# A minibinder against a Kaiserbacteria repressor

The starting design is a 72-residue, three-helix binder against a repressor from Candidatus Kaiserbacteria, possibly a single domain of it.

Target: MKDTKKNRKWIKRRLYALHEQKYVSVHDENYSLSEIGQRLIEENKLWSLSIPKPEKWDGQWHVVVFDIPKQKAHVRISFVRMLQNLGFVYYQRSVWIHRHPCEDEVREIALFHDILPFVSFIKAVHVDGSHILRKHFEDS

Starting design: MDDDEILAEFIKFLSVRKKVSKEEVKFILKLFKITSENDLKKLKKKYGNSEEYKKEKKFFDDFLEIVNKFLQ

Predicted starting complex, target first:
């Protein structure tokens, strides 16, 4: 860094912005991590998750089924977007399918949203429309 | 001032009036990174590759290089 005074000023502004956004708490001019800030870090980590592609497919479809109550509808959109980010394919209402083992990743996402009791995991040897699913997951 | 002195000044700034654990510093640095990246995306969306965006991105990239060494 070439200009230390400019860098200190920039850092200070960024720290004030963290407090303004409620990501850090200020008590007697000391900064500490807020609950909102902690949750942002956890969420950012979930967006970085990926499902490994094995060398050989195990011949099983990994199905996620959920029934999220209306009181928690606000988290359903975020949950579905995270499933899409992992490469899940929409099958039908509240049923999403992945070609590869993914329970650990989905469980972590469901725990973050406090919806794990409403999420079920199914391994299937056959699913109607498997040709379409295989085409979606084809690495061409 | 070298890169380690800048990081030490940042850590000192955070801990001046309170003991701050190394883990707490790491979390605050992660927040700094996440929120700065988000703000840079907003700045690029609003102003494109403007001089304002380029200047802010350079400060962030320089700081991130130091922070990534600490977060390892």
């Amino acid at each position: 860094m070439k200009d230390t005074k400019k860098n200190r000023k920039w850092i200070k502004r960024r720290l004030y912005a963290l407090h303004e956004q409620k990501y850090v708490s200020v008590h007697d001019e000391n900064y500490s991590l807020s609950e909102i800030g902690q949750r942002l870090i956890e969420e950012n980590k979930l967006w970085s998750l990926s499902i490994p592609k094995p060398e050989k497919w195990d011949g099983q479809w990994h199905v996620v089924v959920f029934d999220i109550p209306k009181q928690k509808a606000h988290v359903r959109i975020s949950f579905v977007r995270m499933l899409q980010n992992l490469g899940f394919v929409y099958y039908q209402r509240s049923v999403w399918i992945h070609r590869h083992p993914c329970e650990d990743e989905v469980r972590e996402i469901a725990l973050f949203h406090d919806i794990l009791p409403f999420v079920s995991f199914i391994k299937a040897v056959h699913v109607d429309g498997s040709h379409i699913l295989r085409k979606h997951f084809e690495d061409s | 001032m070298d890169d380690d002195e800048i990081l030490a000044e940042f850590i000192k700034f955070l801990s001046v009036r309170k003991k701050v654990s190394k883990e707490e510093v790491k979390f605050i640095l992660k927040l700094f990174k996440i929120t700065s990246e988000n703000d840079l995306k907003k700045l690029k969306k609003k102003y494109g590759n403007s001089e304002e965006y380029k200047k802010e991105k350079k400060f962030f990239d320089d700081f991130l290089e130091i922070v990534n060494k600490f977060l390892q």

The binder's first helix lies along target Ile11, Leu15 and Tyr31. Its second spans from target Arg14 to Ile41, and its third sits against target Trp10. All structures and binding effects here are computed, not measured.

Each round alters the best design so far. Replaced residues are always the binder's, and their partners are the target's.

## The second helix and the binder's ends

Problem 1. Rate tryptophan in place of Thr35 and glutamine in place of Ser36. Both originals hydrogen-bond to target Arg14, Thr35 through backbone; Thr35 also touches Leu18 and Tyr23.

Solution. Harmful, the prediction says, so the starting design stays. No reliable pose emerges; larger side chains may crowd Arg14.

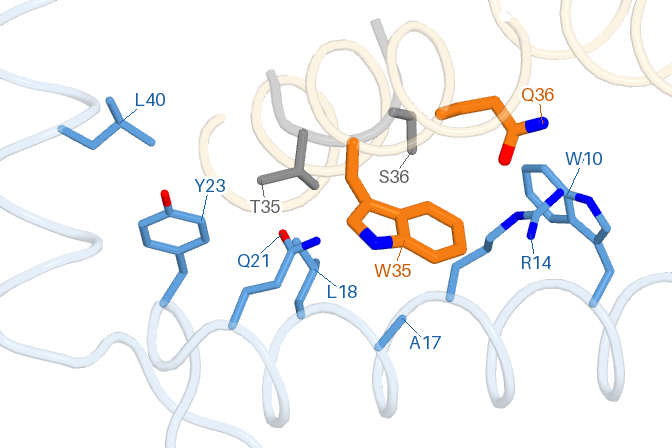
Trp35 and Gln36 near target Arg14, Leu18 and Tyr23, with old side chains gray, new ones orange and target residues blue. Only one of the repeated predictions is pictured each time, with dashes for its possible hydrogen bonds; the text counts only contacts that most of the models share.

Problem 2. What happens to binding with valine in place of Ile66, which touches target Met1?

Solution. Predicted binding stays about put, and the change is not kept. Valine loses that contact, suggesting it contributes little.

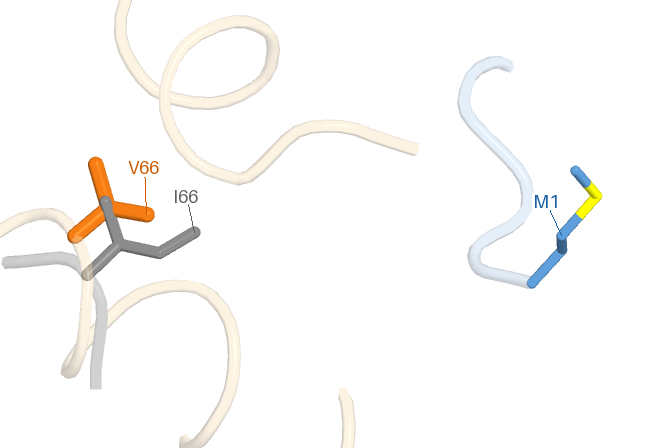
Val66 with target Met1.

Problem 3. Any penalty from lysine in place of Arg17, tryptophan in place of Glu24 and aspartate in place of Glu56? Arg17 salt-bridges target Glu29 and contacts Asn30, Glu24 grazes Ser32 and Leu33, and Glu56 hydrogen-bonds to Trp10.

Solution. Yes, a predicted penalty, with placement uncertain. Shorter side chains may miss their partners, or tryptophan may not fit.

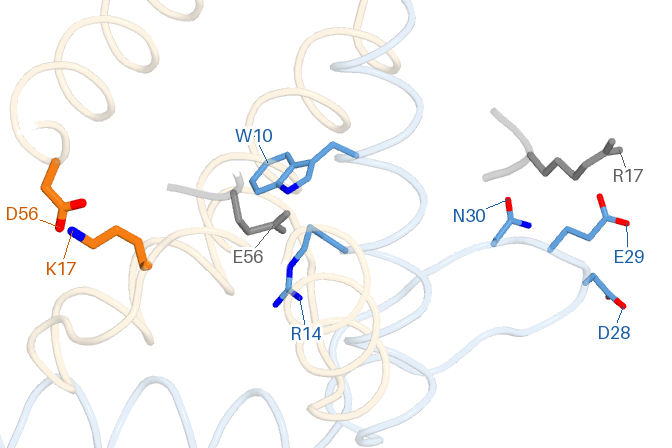
Lys17 and Asp56 overlaid on the earlier pose, with target Trp10, Glu29 and Asn30.

Problem 4. Rate leucine in place of Arg17, aspartate in place of Glu24 and tyrosine in place of Phe32. Arg17 pairs with target Glu29, Glu24 skims Ser32, and Phe32 contacts Trp10, Ile11, Arg14, Leu15 and Leu18.

Solution. Most likely harmful, by prediction, and the pose is unsettled. Leucine cannot form the salt bridge, and tyrosine's hydroxyl may suit its greasy surroundings poorly.

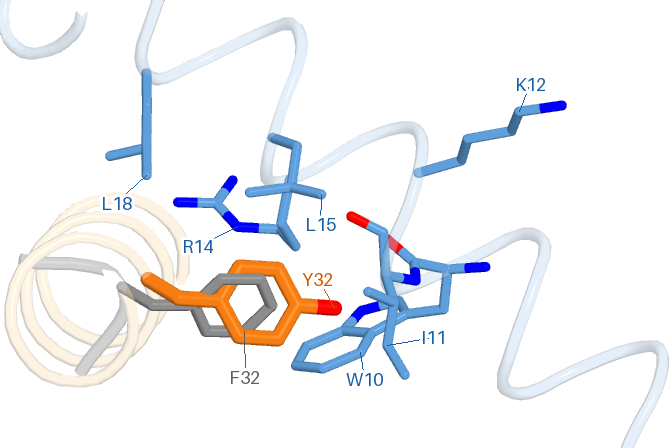
Tyr32 overlaid on the earlier pose, with target Trp10, Ile11 and Leu15.

Problem 5. What follows from tryptophan in place of Glu24 and glutamate in place of Leu31? Glu24 brushes target Leu33, while Leu31 nestles among Leu18, Tyr23, Leu33, Gly37, Leu40 and Ile41.

Solution. Predicted binding decreases, without a dependable pose. Burying charge in this hydrophobic patch is probably costly, though tryptophan may contribute.

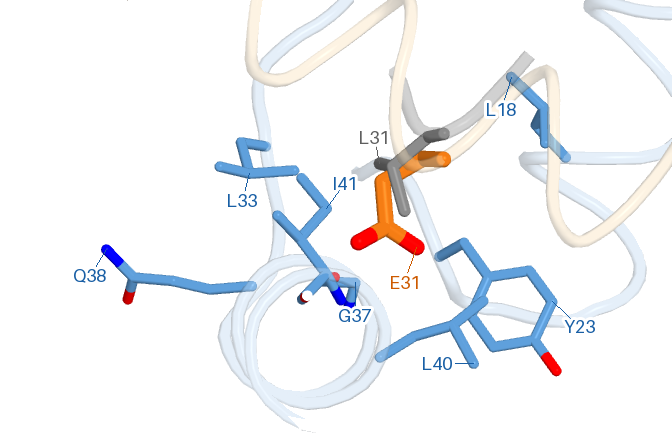
Glu31 overlaid on the earlier pose, with target Leu18, Leu33 and Ile41.

Problem 6. Any penalty from asparagine in place of Met1, which rests against target Thr4?

Solution. Yes, a predicted one, and the placement becomes unreliable. So modest a contact does not readily explain this.

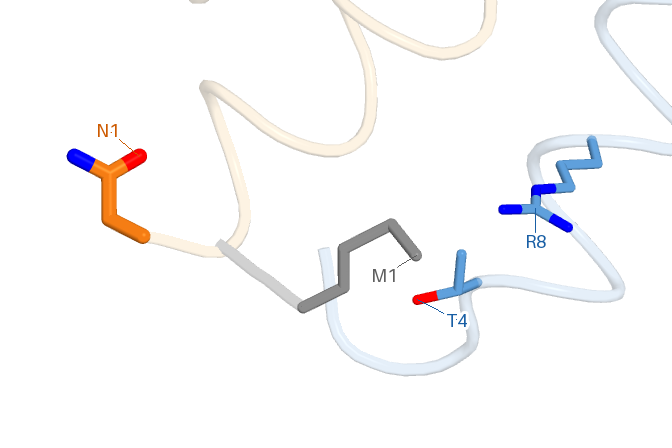
Asn1 overlaid on the earlier pose, with target Thr4 and Arg8.

## Around the target's Trp10 and Ile41

Problem 7. Rate aspartate in place of Ser36, methionine in place of Phe60 and valine in place of Phe63. Ser36 hydrogen-bonds to target Arg14, both rings meet Trp10, and Phe63 also reaches Ile11.

Solution. Predicted to be harmful, with no trustworthy pose. Removing the rings may leave Trp10 poorly covered.

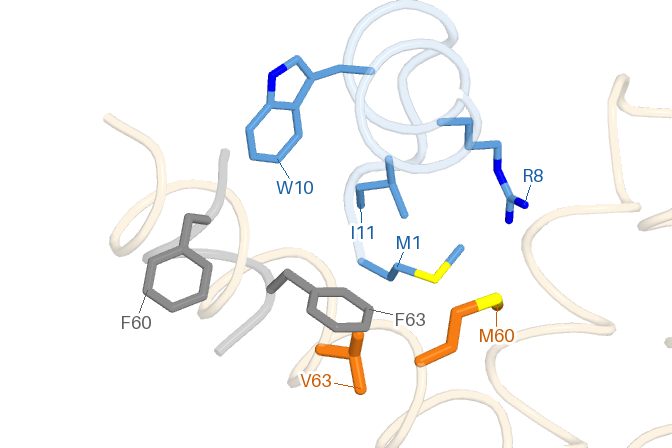
Met60 and Val63 with target Trp10 and Ile11.

Problem 8. What happens with valine in place of Ile34, which lies against target Leu40, Ile41 and Asn44?

Solution. Computed binding decreases, and the pose is in doubt. This lone change removes just a methylene group, suggesting that isoleucine's reach matters.

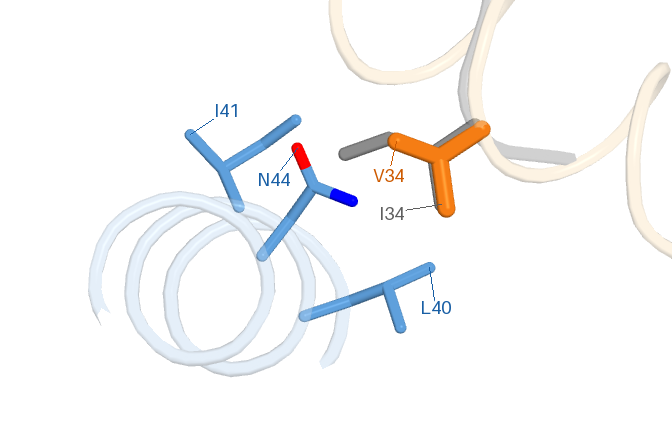
Val34 with target Leu40, Ile41 and Asn44.

Problem 9. Any penalty from arginine in place of Lys30 and aspartate in place of Leu31? Both originals touch target Ile41, with Leu31 filling the adjoining hydrophobic patch.

Solution. Yes, the prediction shows a penalty and no clear placement. Arginine preserves the charge, so buried aspartate seems the likelier cause.

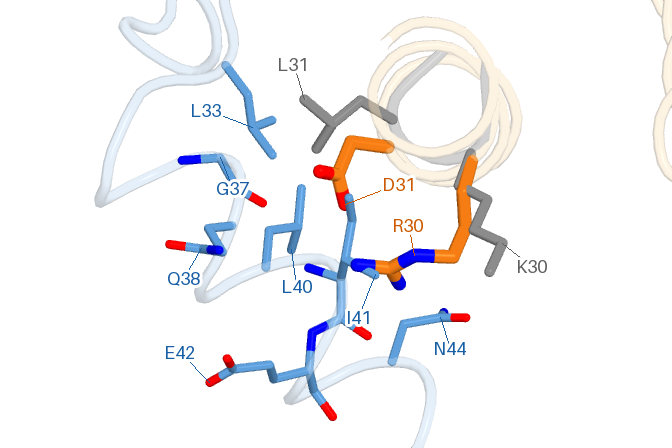
Arg30 and Asp31 overlaid on the earlier pose, with target Leu33, Leu40 and Ile41.

Problem 10. Rate phenylalanine in place of Arg17, tyrosine in place of Phe59 and methionine in place of Ile66. The originals contact target Glu29 and Asn30, Lys6 and Trp10, and Met1, respectively.

Solution. Harmful in the prediction, which leaves the pose unresolved. Losing arginine's salt bridge is one possible reason.

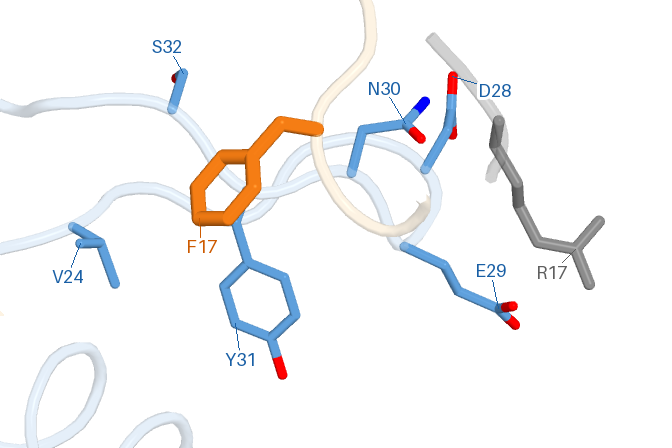
Phe17 overlaid on the earlier pose, with target Glu29 and Asn30.

Problem 11. What happens with aspartate in place of Glu24, which grazes target Ser32 and Leu33, and glutamine in place of Phe60, which touches Trp10?

Solution. Predicted binding falls, with uncertain placement. A polar amide probably covers tryptophan less well than an aromatic ring.

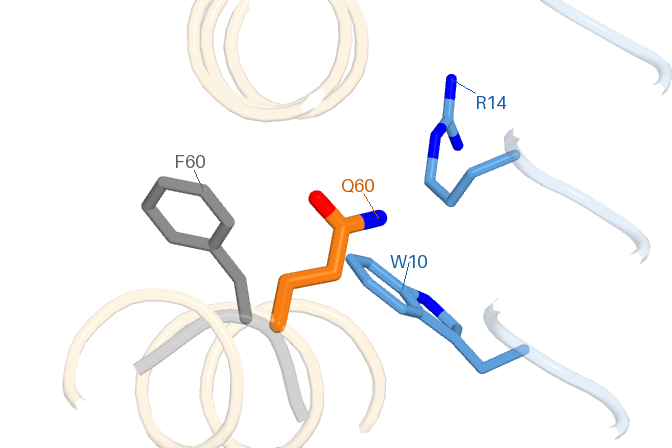
Gln60 with target Trp10 and Arg14.

Problem 12. Any penalty from tyrosine in place of Leu31, isoleucine in place of Thr35 and threonine in place of Ile66? Leu31 and Thr35 share target Leu18 and Tyr23; Ile66 touches Met1.

Solution. Yes, a computed penalty, without a convincing pose. The extra bulk around Leu18 and Tyr23 may not fit.

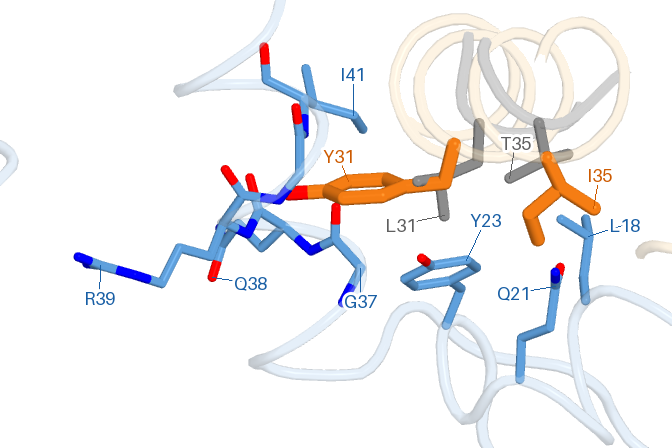
Tyr31 and Ile35 overlaid on the earlier pose, with target Leu18, Tyr23 and Leu40.

Problem 13. Rate isoleucine in place of Phe32, which contacts target Trp10, Ile11, Arg14, Leu15 and Leu18.

Solution. Strongly beneficial, by prediction, making this the best design so far. Ile32 retains target Trp10, Arg14 and Leu15. Binder Phe13 gains target Arg8 and Ile11, and binder Glu24 settles against target Ser32, although binder Phe10 loses target Leu15. The smaller hydrophobic side chain probably lets the helices seat better.

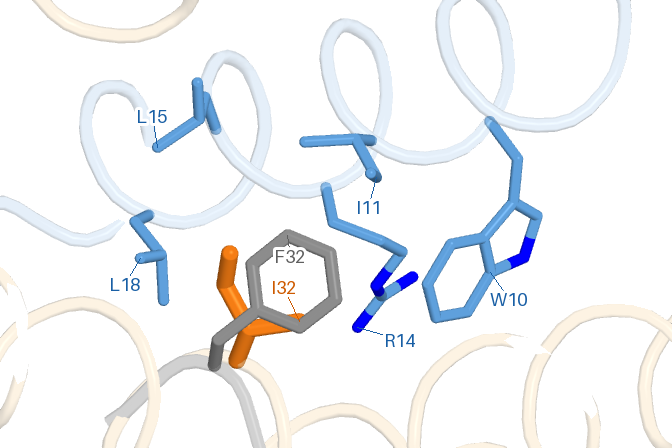
Ile32 with target Trp10, Arg14 and Leu15.

Problem 14. What happens with aspartate in place of Leu31, threonine in place of Ile34 and glutamate in place of Asp39? Leu31 and Ile34 cover target Leu40 and Ile41; Asp39 salt-bridges Arg14.

Solution. Predicted binding drops sharply, and no reliable pose remains. Polar replacements probably strip the hydrophobic patch of its partners.

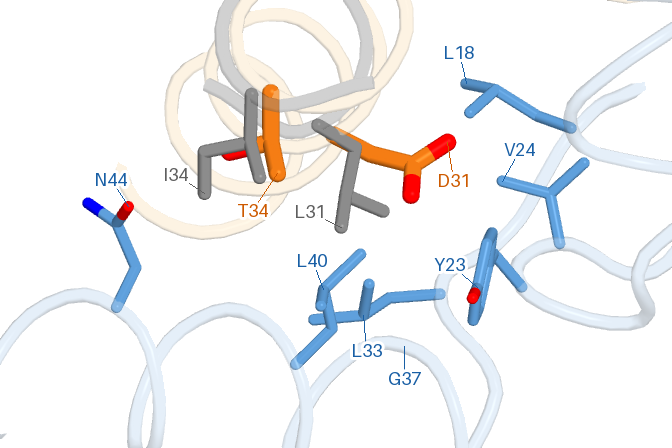
Asp31 and Thr34 overlaid on the earlier pose, with target Leu18, Leu40 and Asn44.

Problem 15. Any penalty from valine in place of Ile28, which touches target Tyr31, and alanine in place of Ser36, which touches Trp10 and hydrogen-bonds to Arg14?

Solution. Yes, a predicted penalty. Val28 only brushes target Leu15 and Leu18. Ala36 keeps Trp10 but loses the hydrogen bond, though binder Thr35 gains a backbone bond to target Arg14. Either trimmed side chain could be responsible.

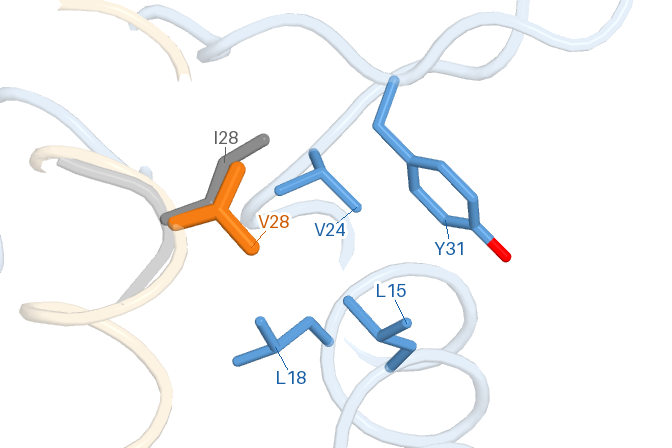
Val28 with target Leu15, Leu18 and Tyr31.

## The first helix, its loop and other contacts

Problem 16. Rate glycine in place of Lys19 and leucine in place of Ser21, loop residues without steady target contacts.

Solution. Predicted to be beneficial, so both join Ile32 in the best design so far. Neither gains a steady partner, so contacts do not explain this; the loop's shape may matter.

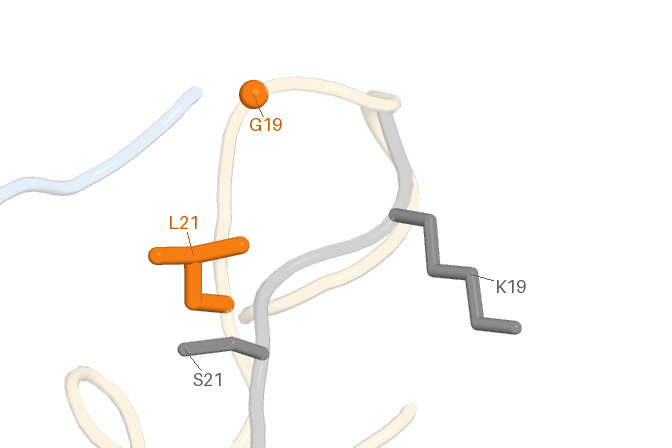
Gly19 and Leu21, with the old binder overlaid on the new pose and no target residue close enough to draw.

Problem 17. What happens with proline in place of Leu14, histidine in place of Phe27 and asparagine in place of Leu31? Leu14 touches target Leu15 and Tyr31, Phe27 meets Leu33 and Ile41, and Leu31 fills the hydrophobic patch.

Solution. Predicted binding decreases, and the binder sits differently. His27 and Asn31 lack steady partners, while Pro14 grazes target Asn44. Lost hydrophobic contact and a proline-distorted helix are both plausible causes.

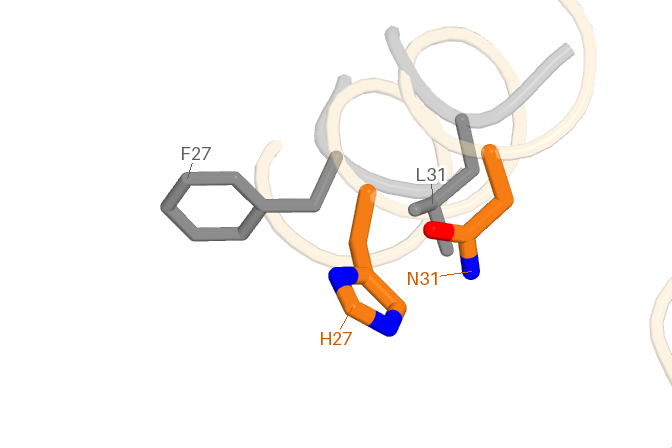
His27 and Asn31, with the old binder overlaid on the new pose and no target residue close enough to draw.

Problem 18. Any penalty from leucine in place of Phe10, serine in place of Val16 and glutamine in place of Phe59? Phe10 touches target Ile11, Val16 skims Asn30, and Phe59 meets Lys6 and Trp10.

Solution. Essentially none is predicted, and no bonus either, so these are not kept. Leu10 retains Ile11 and Gln59 retains Trp10, which may suffice despite the lost Lys6 and Asn30 contacts.

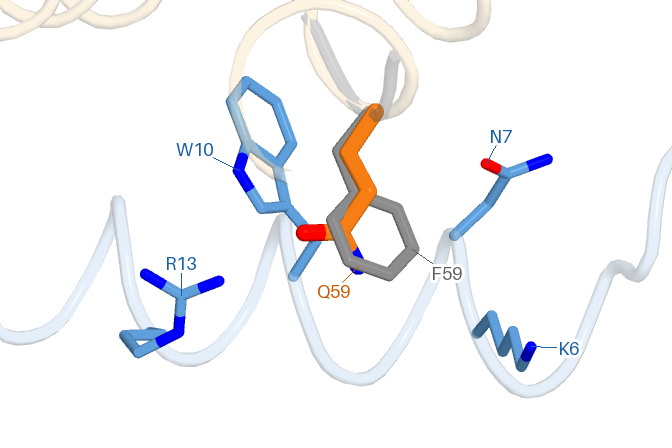
Gln59 with target Lys6 and Trp10.

Problem 19. Rate lysine in place of Ile6, leucine in place of Lys18 and aspartate in place of Glu24. Ile6 touches target Thr4, Lys18 has no steady partner, and Glu24 contacts Ser32 and hydrogen-bonds to Leu33's backbone.

Solution. Beneficial in the prediction, and all three are kept. Binder Lys6 has no steady partner, but binder Leu18 reaches target Lys12 and Leu15. Asp24 keeps its hydrogen bond and also rests against target Leu33. Binder Gly19 now bonds backbone to backbone with target Tyr31, and binder Val20 takes up target Leu15 as binder Phe13 and Leu14 release it. Closer seating of the loop probably helps, though no single change can be credited.

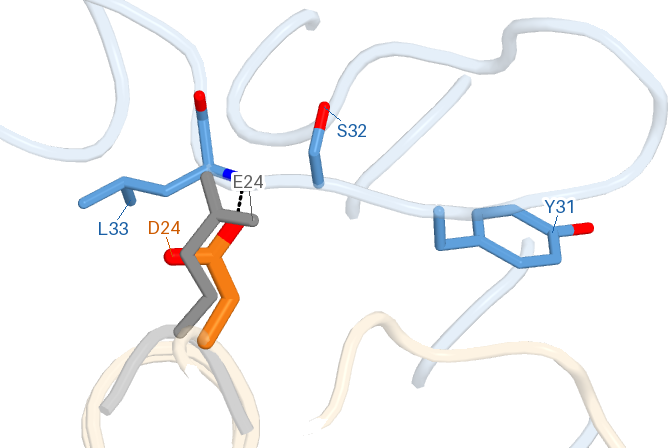
Asp24 with target Tyr31, Ser32 and Leu33.

## What this target wants

The overall best design carries the changes from rounds 13, 16 and 19. Its modelled interface is confident, and its predicted binding is far better than the start's.

Final design: MDDDEKLAEFIKFLSVRLGVLKEDVKFILKLIKITSENDLKKLKKKYGNSEEYKKEKKFFDDFLEIVNKFLQ

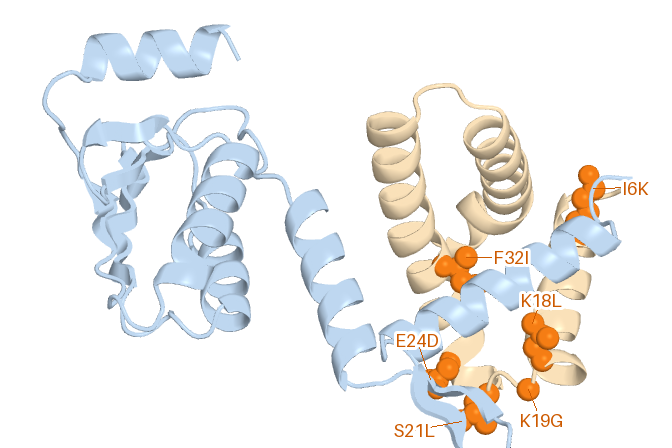
The final complex, with the target pale blue, the binder pale orange and side chains that differ from the start as orange spheres.

The predictions favor a well-fitted hydrophobic second helix. Binder Phe27, Leu31 and Ile34 cover the patch around target Ile41, and isoleucine suits position 32 better than phenylalanine. They disfavor shortening Ile34, and every variant with a charged, polar or aromatic residue at 31 fares worse, though always alongside other changes.

They also favor keeping binder Thr35, Ser36 and Asp39 as polar partners for target Arg14, and binder Glu56, Phe60 and Phe63 around target Trp10. Binder positions 10, 59 and 66 appear more tolerant. Finally, the favored design places binder Leu18 against target Leu15, with binder Gly19 and Leu21 hydrogen-bonding backbone to backbone with target Tyr31, and binder Asp24 bonding to the backbone of target Leu33.